# Mutating a minibinder against an acetyltransferase from Leekyejoonella antrihumi

Target acetyltransferase: MQRLYIVGCGGFGREVHDIVNAENEVSPTWEFAGYIDDTPSEENLRLVSRRGAQVVGGIAHALELQPAHFVIGIGTGRIRESVATRLEAAGWMSAVLVHPAASLGADVELGPGSVICAGARLTTNITLGHHVHININSTVGHDSTFDSYATVNPLAAISGGVSVGERSMVGTHAAILQNLNVGVDSIVGAGSLVTKSVPDNTVVKGVPAR

Starting minibinder: MSRIYRSLSPEERRRYRRLVREALRELRAEGRDVSRITVTLYRILGQSPGSYSLVQRYVLADGSVLSKVFDNS

Here is the predicted structure of the unmutated complex.
């Protein structure tokens, strides 16, 4: 079994912990070693303790430990990039999590640190970079690519041939039509319908998104 | 045949097939139904250039899932 820490003890970090438990239930893989969080709230500390777990310290403390596996349970791609850069430079290993209730088609490639949540439906010829999140019940059409630190939020519908750039976020319940590109550092607003490509550093929202 | 499978060396393909046969044998011995099992191969890229793990993902008729992992190193 591999020692594993979860970075971030907020709501999504605790959901990631549920993925770790679900994977272990099917096939013992991870020895959960605790949460890492620089600024845990009092409420999050209480909720972590309720699960019989603890926050062992922040990133600086983690860098004093013997390198282990980690996964980032923080929804902001730029924050994941900052955390991953520090831990990986110190020899830490970026875990990949795939919930047993997710489905994957043929020719899927997952970069280190990526997390595939329950009910996510990846189809065929999908490529994820590093630390990409594909959240609960989202769908990813054929031949789509997600660059490092991209975030696909719950219930998003990604059509075929879509690219999503580095650190970009696809909001909850958004839809992206086929053969469109979302640039780097861009945001697709929750509930929006993307009908044309989104440039870099752009926020779009609405139906149709603009 | 998947693009990932076709990219494997002859030795890697033999190992893949052996592991699938072993996994199916183990599942039958446990009393599991393997008649409608789906085996999907996906790749987890490593942090070092050229390194990766291959994952054999088995989906059984009852919807349960298990995975077997092997590295290219």
């Amino acid at each position: 079994m591999q020692r594993l820490y979860i970075v971030g003890c907020g709501g999504f970090g605790r959901e990631v912990h549920d993925i770790v438990n679900a994977e272990n239930e099917v096939s013992p893989t991870w020895e959960f070693a605790g949460y890492i969080d620089d600024t845990p709230s009092e409420e999050n500390l209480r909720l972590v303790s309720r699960r019989g777990a603890q926050v062992v310290g922040g990133i600086a403390h983690a860098l004093e430990l013997q390198p282990a596996h980690f996964v980032i349970g923080i929804g902001t791609g730029r924050i994941r990039e900052s955390v991953a850069t520090r831990l990986e430079a110190a020899g830490w290993m970026s875990a990949v999590l795939v919930h047993p209730a997710a489905s994957l088609g043929a020719d899927v490639e997952l970069g280190p640190g990526s997390v595939i949540c329950a009910g996510a439906r990846l189809t065929t010829n999908i490529t994820l970079g590093h630390h990409v999140h594909i959240n609960i019940n989202s769908t990813v059409g054929h031949d789509s690519t997600f660059d490092s630190y991209a975030t696909v939020n719950p219930l998003a519908a990604i059509s075929g041939g879509v690219s999503v750039g580095e650190r970009s976020m696809v909001g909850t319940h958004a839809a992206i039509l086929q053969n469109l590109n979302v640039g780097v550092d861009s945001i697709v607003g929750a509930g929006s319908l993307v009908t044309k490509s989104v440039p870099d550093n752009t926020v779009v929202k609405g139906v149709p998104a603009r | 045949m998947s693009r990932i499978y076709r990219s494997l060396s002859p030795e890697e393909r033999r190992r893949y097939r052996r592991l699938v046969r072993e996994a199916l044998r183990e599942l039958r011995a446990e009393g599991r139904d393997v008649s409608r099992i789906t085996v999907t191969l996906y790749r987890i890229l490593g942090q070092s250039p050229g390194s990766y793990s291959l994952v054999q993902r088995y989906v059984l008729a009852d919807g349960s899932v298990l995975s077997k992992v092997f590295d290219n190193s």

Nothing here was measured: every structure and outcome comes from a prediction model.

## Step 1: histidine in place of Leu45, glycine in place of Gln47, alanine in place of Val65 and Leu66

With these four binder mutations, predicted affinity falls, and the starting design remains the parent.

In the parent, Leu45 makes a backbone hydrogen bond with the target's Leu110, while the loop residue Gln47 hydrogen-bonds to the target's Trp92 and Ser94. On the binder's third strand, Val65 rests against target Pro100 and Leu66 grazes target Val26. The variant cannot be placed reliably. Shortening three side chains may remove too much contact surface, but no single mutation can be blamed.

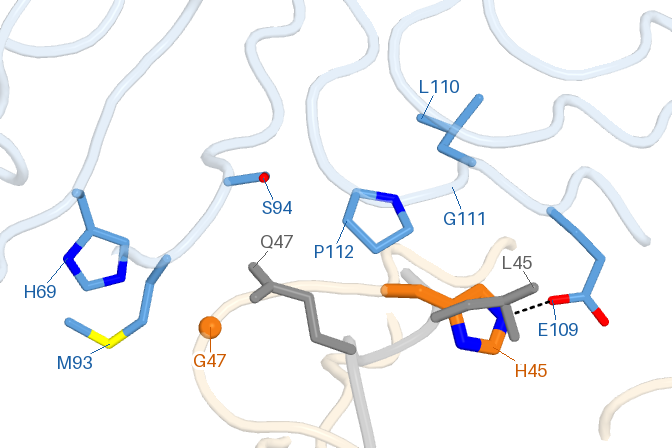
Histidine in place of Leu45 and glycine in place of Gln47 near target Ser94, Leu110 and Pro112, with old side chains gray, new ones orange and target residues blue. Here and below, any dashes link polar atoms that lie close in one sampled model; the text counts only contacts that most of the models share.

## Step 2: methionine in place of Gln47, alanine in place of Leu66

This pair ranks level with the parent and is not kept.

Methionine gives up the side-chain hydrogen bonds of glutamine and instead lies against the target's Glu88, Ser94 and Pro112. Its flexible, nonpolar chain plausibly makes up in packing what it loses in polar contact. Ala66 only brushes target Val26, as the leucine did.

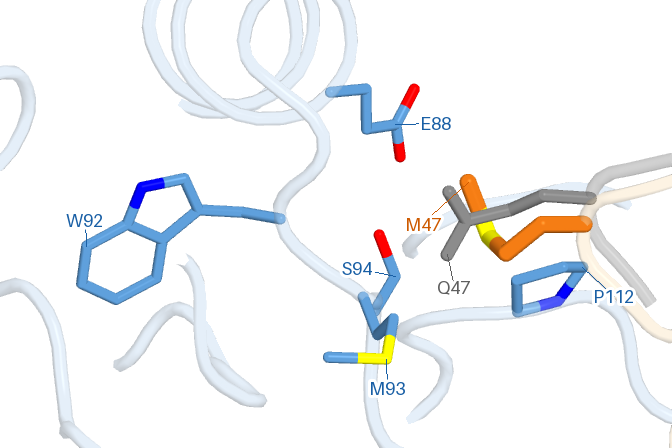
Methionine in place of Gln47, with target Glu88, Trp92, Ser94 and Pro112.

## Step 3: valine in place of Thr40, arginine in place of Leu45, methionine in place of Gln47, isoleucine in place of Val65

Predicted affinity rises, and this variant becomes the parent.

On the binder's first strand, Thr40 hardly reached the target, whereas the nonpolar Val40 settles against its Leu104. Arg45 keeps the backbone bond to target Leu110, lies along Gly111 and reaches far enough to hydrogen-bond with the backbone of Leu128. Met47 sits as it did in step 2, and Ile65 meets target Val26 where valine met Pro100. Elsewhere, the binder's Arg57 loses a hydrogen bond to the Pro100 backbone. Both the added packing and the new hydrogen bond could contribute to the gain.

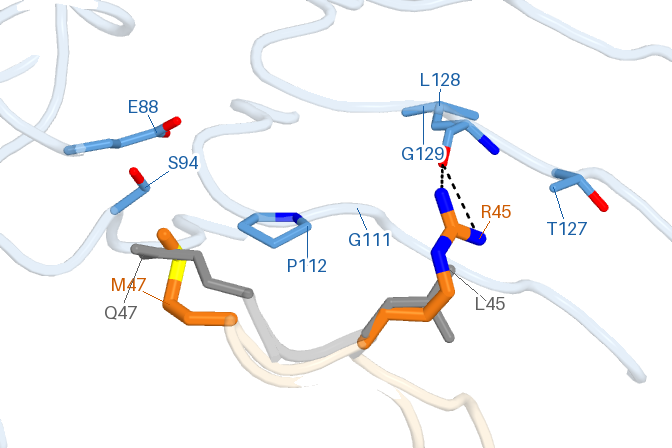
Methionine in place of Gln47 and arginine in place of Leu45, with target Glu88, Ser94, Gly111, Pro112 and Leu128.

## Step 4: isoleucine in place of Leu41, threonine in place of Asp71

The double mutant is superior by the score and takes over as the parent.

The contacts at these positions do not explain why. Binder residue 41 skims the target's Gly105 and Asp107 before and after, and residue 71 has no lasting contact in either form. Both lie in strands, which β-branched residues such as isoleucine and threonine favor, so they may steady the binder's sheet. The binder's Ile65 also gains a contact with target Pro100.

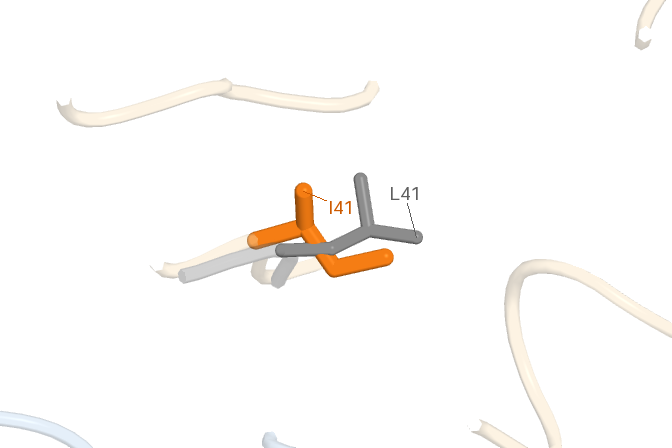
Isoleucine in place of Leu41, with no target residue close enough to draw.

## Step 5: alanine in place of Leu66

Tested alone, this mutation has a neutral predicted effect, and the parent stands.

Leu66 has no steady contact in this parent, and alanine only just reaches target Val26. The binder's Val40 and Ile65 lose their contacts with Leu104 and Pro100, respectively, at no evident cost. As step 2 suggested, a large side chain seems unnecessary at position 66.

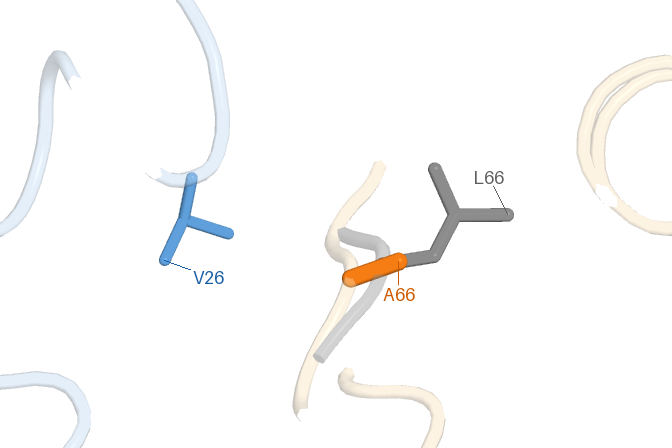
Alanine in place of Leu66, with target Val26.

## Step 6: leucine in place of Ile44, lysine in place of Arg45, tyrosine in place of Arg57, methionine in place of Ile65

Predicted affinity falls sharply, and the mutations are discarded.

The model finds no convincing arrangement for this complex. In the parent, Ile44 touches the target's Val96, Arg45 bonds to Leu128, and Ile65 bridges Val26 and Pro100. Arg57, on the binder's second strand, hydrogen-bonds to the backbone of the target loop at His99, Pro100 and Ala102. Tyrosine cannot reproduce arginine's spread of hydrogen-bond donors, which makes it one suspect, though the three more conservative swaps may also matter.

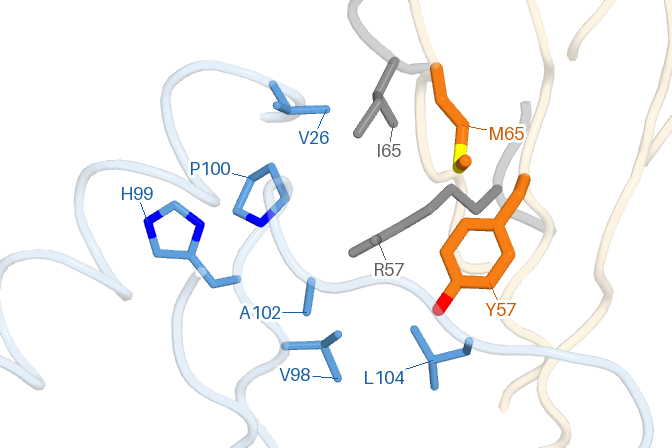
Tyrosine in place of Arg57 and methionine in place of Ile65, overlaid on the parent's pose with target Val26, His99, Pro100 and Ala102.

## Step 7: leucine in place of Arg3, tyrosine in place of Arg43

This variant ranks far lower than the parent and is dropped.

Arg3, in the binder's first helix, normally contacts the target's Asp107 and hydrogen-bonds to Asn125. Arg43 pairs through its backbone with target Val108 and Leu110 and forms a salt bridge with Glu109. The variant's position is uncertain, perhaps because two positive charges are gone from beside an acidic stretch of the target.

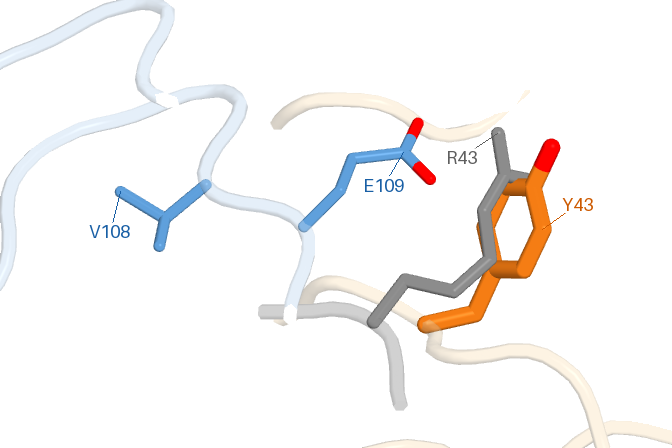
Tyrosine in place of Arg43, overlaid on the parent's pose with target Val108 and Glu109.

## Step 8: threonine in place of Ile44

The predicted effect of this single mutation is strongly negative, so isoleucine stays.

Ile44 sits in the binder's first strand against the target's Val96, and with threonine no dependable binding mode emerges. Threonine keeps the β-branch but is shorter and carries a hydroxyl. The likely lesson is that this spot needs nonpolar bulk, and that suiting a strand is not enough.

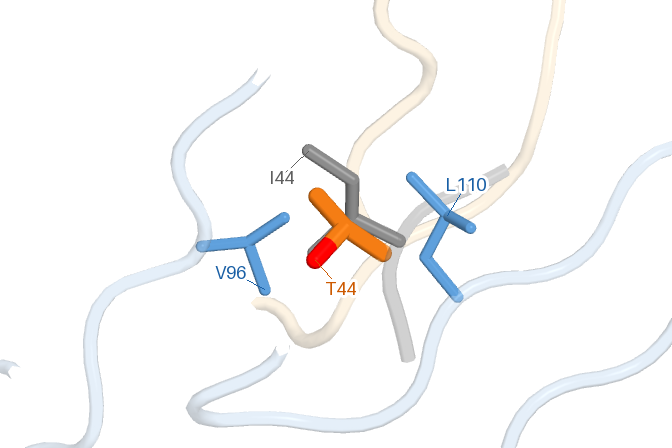
Threonine in place of Ile44, overlaid on the parent's pose with target Val96 and Leu110.

## Step 9: leucine in place of Arg3, glutamate in place of Ile41, phenylalanine in place of Tyr42 and Arg45

The result is inferior by the score and is set aside.

The binder docks differently here. Tyr42 lay among the target's Val98, Leu104, Val108 and Leu110, but Phe42 meets Glu23, Val26, Ser27 and Pro100. Phe45 makes its backbone bond with Leu104 instead of Leu110. Leu3 loses arginine's contacts, and Glu41 just grazes target Ser27. Because the whole binder moves, these contacts say little about how each mutation would behave in the original pose.

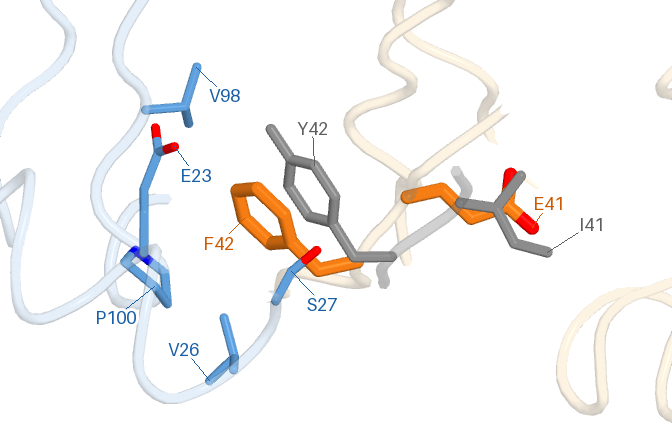
Phenylalanine in place of Tyr42 and glutamate in place of Ile41, with the parent overlaid on the variant's pose near target Glu23, Val26, Ser27 and Pro100.

## Step 10: glycine in place of Tyr42

Predicted affinity falls steeply, and the parent is retained.

Glycine removes the ring that covers the target's Val98, Leu104, Val108 and Leu110, and the model can no longer seat the binder with confidence. That hydrophobic patch probably anchors the interface. Glycine's flexibility may also loosen the binder's first strand.

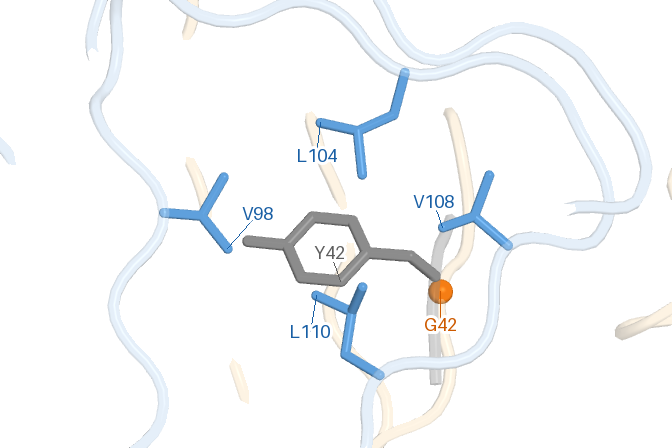
Glycine in place of Tyr42, overlaid on the parent's pose with target Val98, Leu104, Val108 and Leu110.

## Step 11: leucine in place of Ile4, asparagine in place of Tyr42, glutamine in place of Arg43, lysine in place of Met47

Together these mutations rank much lower, and none is carried forward.

No trustworthy complex is predicted. In the parent, Ile4 lies against the target's Asp107 and makes a backbone hydrogen bond to it. Glutamine cannot form the salt bridge of Arg43, and lysine puts a charge where Met47 packed. Given step 10, the small, polar Asn42 could account for the loss alone, but it is not isolated here.

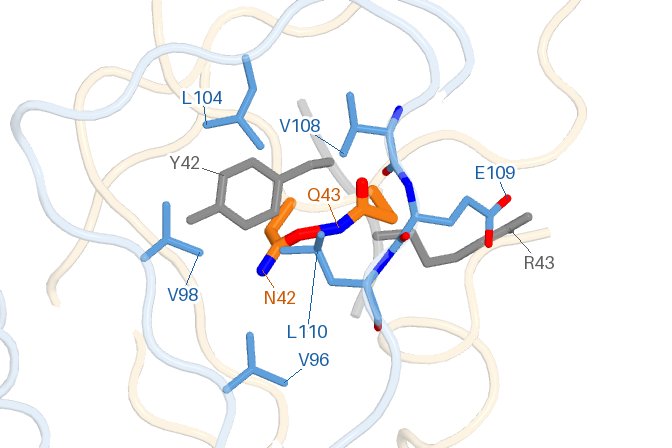
Asparagine in place of Tyr42 and glutamine in place of Arg43, overlaid on the parent's pose with target Val98, Leu104, Val108, Glu109 and Leu110.

## Step 12: valine in place of Arg45

The predicted effect is negative, and arginine is kept.

Valine preserves the backbone bond to the target's Leu110 and touches Glu109 and Pro112. It loses the contact with Gly111 and cannot hydrogen-bond to Leu128. This suggests that arginine's reach and polar tip add something beyond strand pairing, and may have supplied part of the gain in step 3.

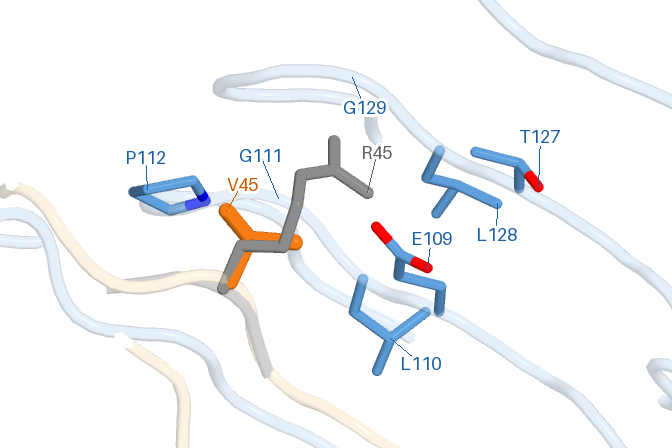
Valine in place of Arg45, with target Glu109, Leu110, Gly111, Pro112 and Leu128.

## Step 13: arginine in place of Val20

This mutation ranks higher, giving a new parent.

Position 20 lies in the binder's second helix, and neither residue makes steady contact with the target, so the contacts offer no explanation. Arginine favors helices more than valine does and might stabilize the binder's fold.

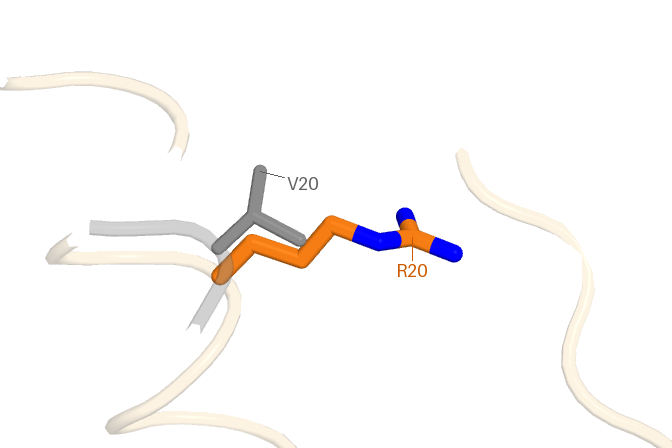
Arginine in place of Val20, with no target residue close enough to draw.

## Step 14: lysine in place of Arg43, isoleucine in place of Leu66

Predicted affinity is essentially unchanged, so the parent stays.

Lys43 keeps both backbone links to the target's Val108 and Leu110 and still lies against Glu109, although the salt bridge disappears. That bridge therefore looks dispensable, at least while a long, positive side chain remains. Ile66, like leucine, has only a glancing contact with target Val26.

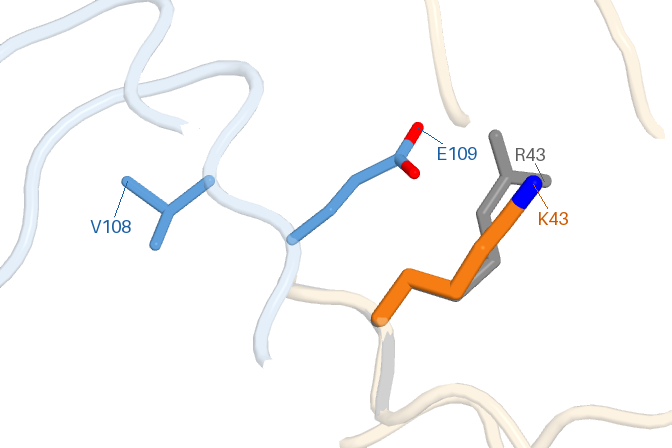
Lysine in place of Arg43, with target Val108 and Glu109.

## Step 15: phenylalanine in place of Tyr42, alanine in place of Ile44

By the score this pair is far inferior, and it is rejected.

The binder's placement becomes unreliable. Phenylalanine retains the ring at position 42 and sheds only the hydroxyl, while alanine removes most of the side chain that met the target's Val96. Step 8 makes Ala44 the likelier cause, but Phe42 also appeared in the shifted pose of step 9 and cannot be cleared.

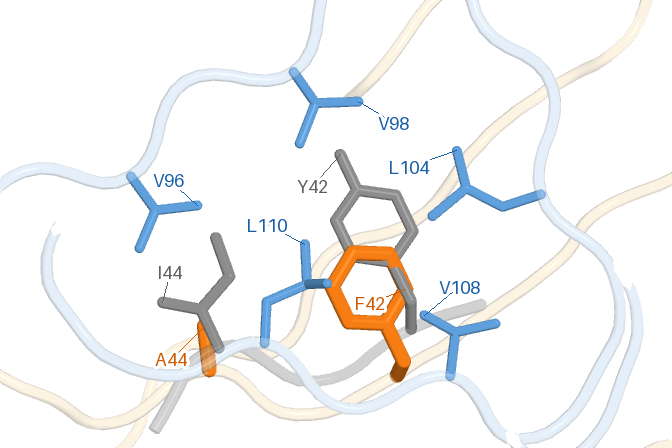
Phenylalanine in place of Tyr42 and alanine in place of Ile44, overlaid on the parent's pose with target Val96, Val98, Leu104, Val108 and Leu110.

## Step 16: threonine in place of Ile4, glutamate in place of Met47

These two mutations have a large negative predicted effect and are not adopted.

The model fails to settle on a bound arrangement. Threonine offers less bulk than Ile4 against the target's Asp107. Glutamate brings a negative charge to where Met47 touched the target's Glu88, so repulsion is plausible. Either change could be responsible.

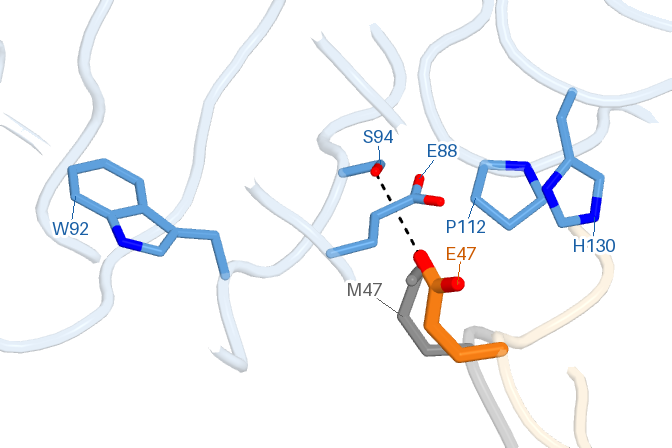
Glutamate in place of Met47, with target Glu88, Trp92, Ser94, Pro112 and His130.

## Step 17: phenylalanine in place of Gly46

With this mutation the design ranks far lower, and glycine remains.

Gly46 makes only slight contact with the target's Pro112, yet the variant has no well-defined position on the target. Lost contacts hardly explain that. Glycine begins the loop after the binder's first strand, and may allow a backbone shape or a close approach that phenylalanine cannot.

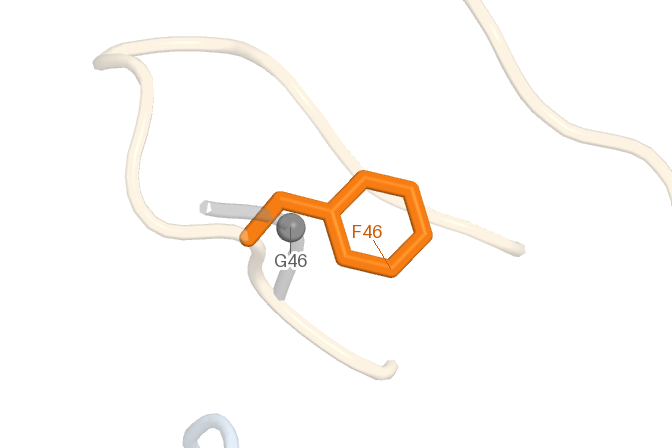
Phenylalanine in place of Gly46, with no target residue close enough to draw.

## The best design and what this target wants

The best design is the parent from step 13: MSRIYRSLSPEERRRYRRLRREALRELRAEGRDVSRITVVIYRIRGMSPGSYSLVQRYVLADGSILSKVFTNS

It carries Arg20, Val40, Ile41, Arg45, Met47, Ile65 and Thr71, ranks far higher than the start, and has a confidently predicted interface.

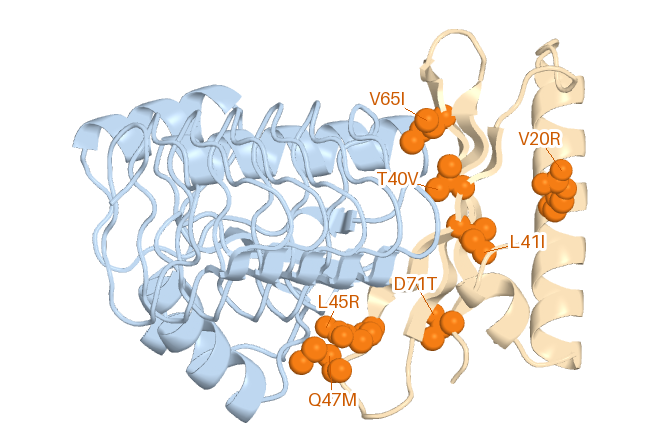
The final complex, with the target pale blue, the binder pale orange and the side chains that differ from the start as orange spheres.

The predictions favor a binder whose first strand pairs, through the backbone of residues 43 and 45, with the target's Val108 and Leu110. Beside that pairing they favor large side chains with nonpolar surface: Tyr42 over the target's Val98, Leu104, Val108 and Leu110, and Ile44 against Val96. Position 45 does better with arginine, which reaches the target's Leu128 backbone, than with valine. Position 43 appears to accept arginine or lysine next to target Glu109, and position 47 methionine or glutamine.

Around this core, the best model has Arg3 and Ile4 at the target's Asp107, Arg57 bonded to the backbone of His99 and Ala102, and nonpolar Val40 and Ile65 against neighboring hydrophobic residues, though none of these was tested alone. Position 66 is tolerant, and residues with little or no contact, such as Arg20, can still raise predicted affinity.

The clearest things to avoid are glycine at binder position 42, threonine at 44 and phenylalanine at 46, each very costly in the predictions on its own. A charge at 47, or losing the positive charge at 3, 43 or 57, is also suspect, but only on evidence from combined mutations.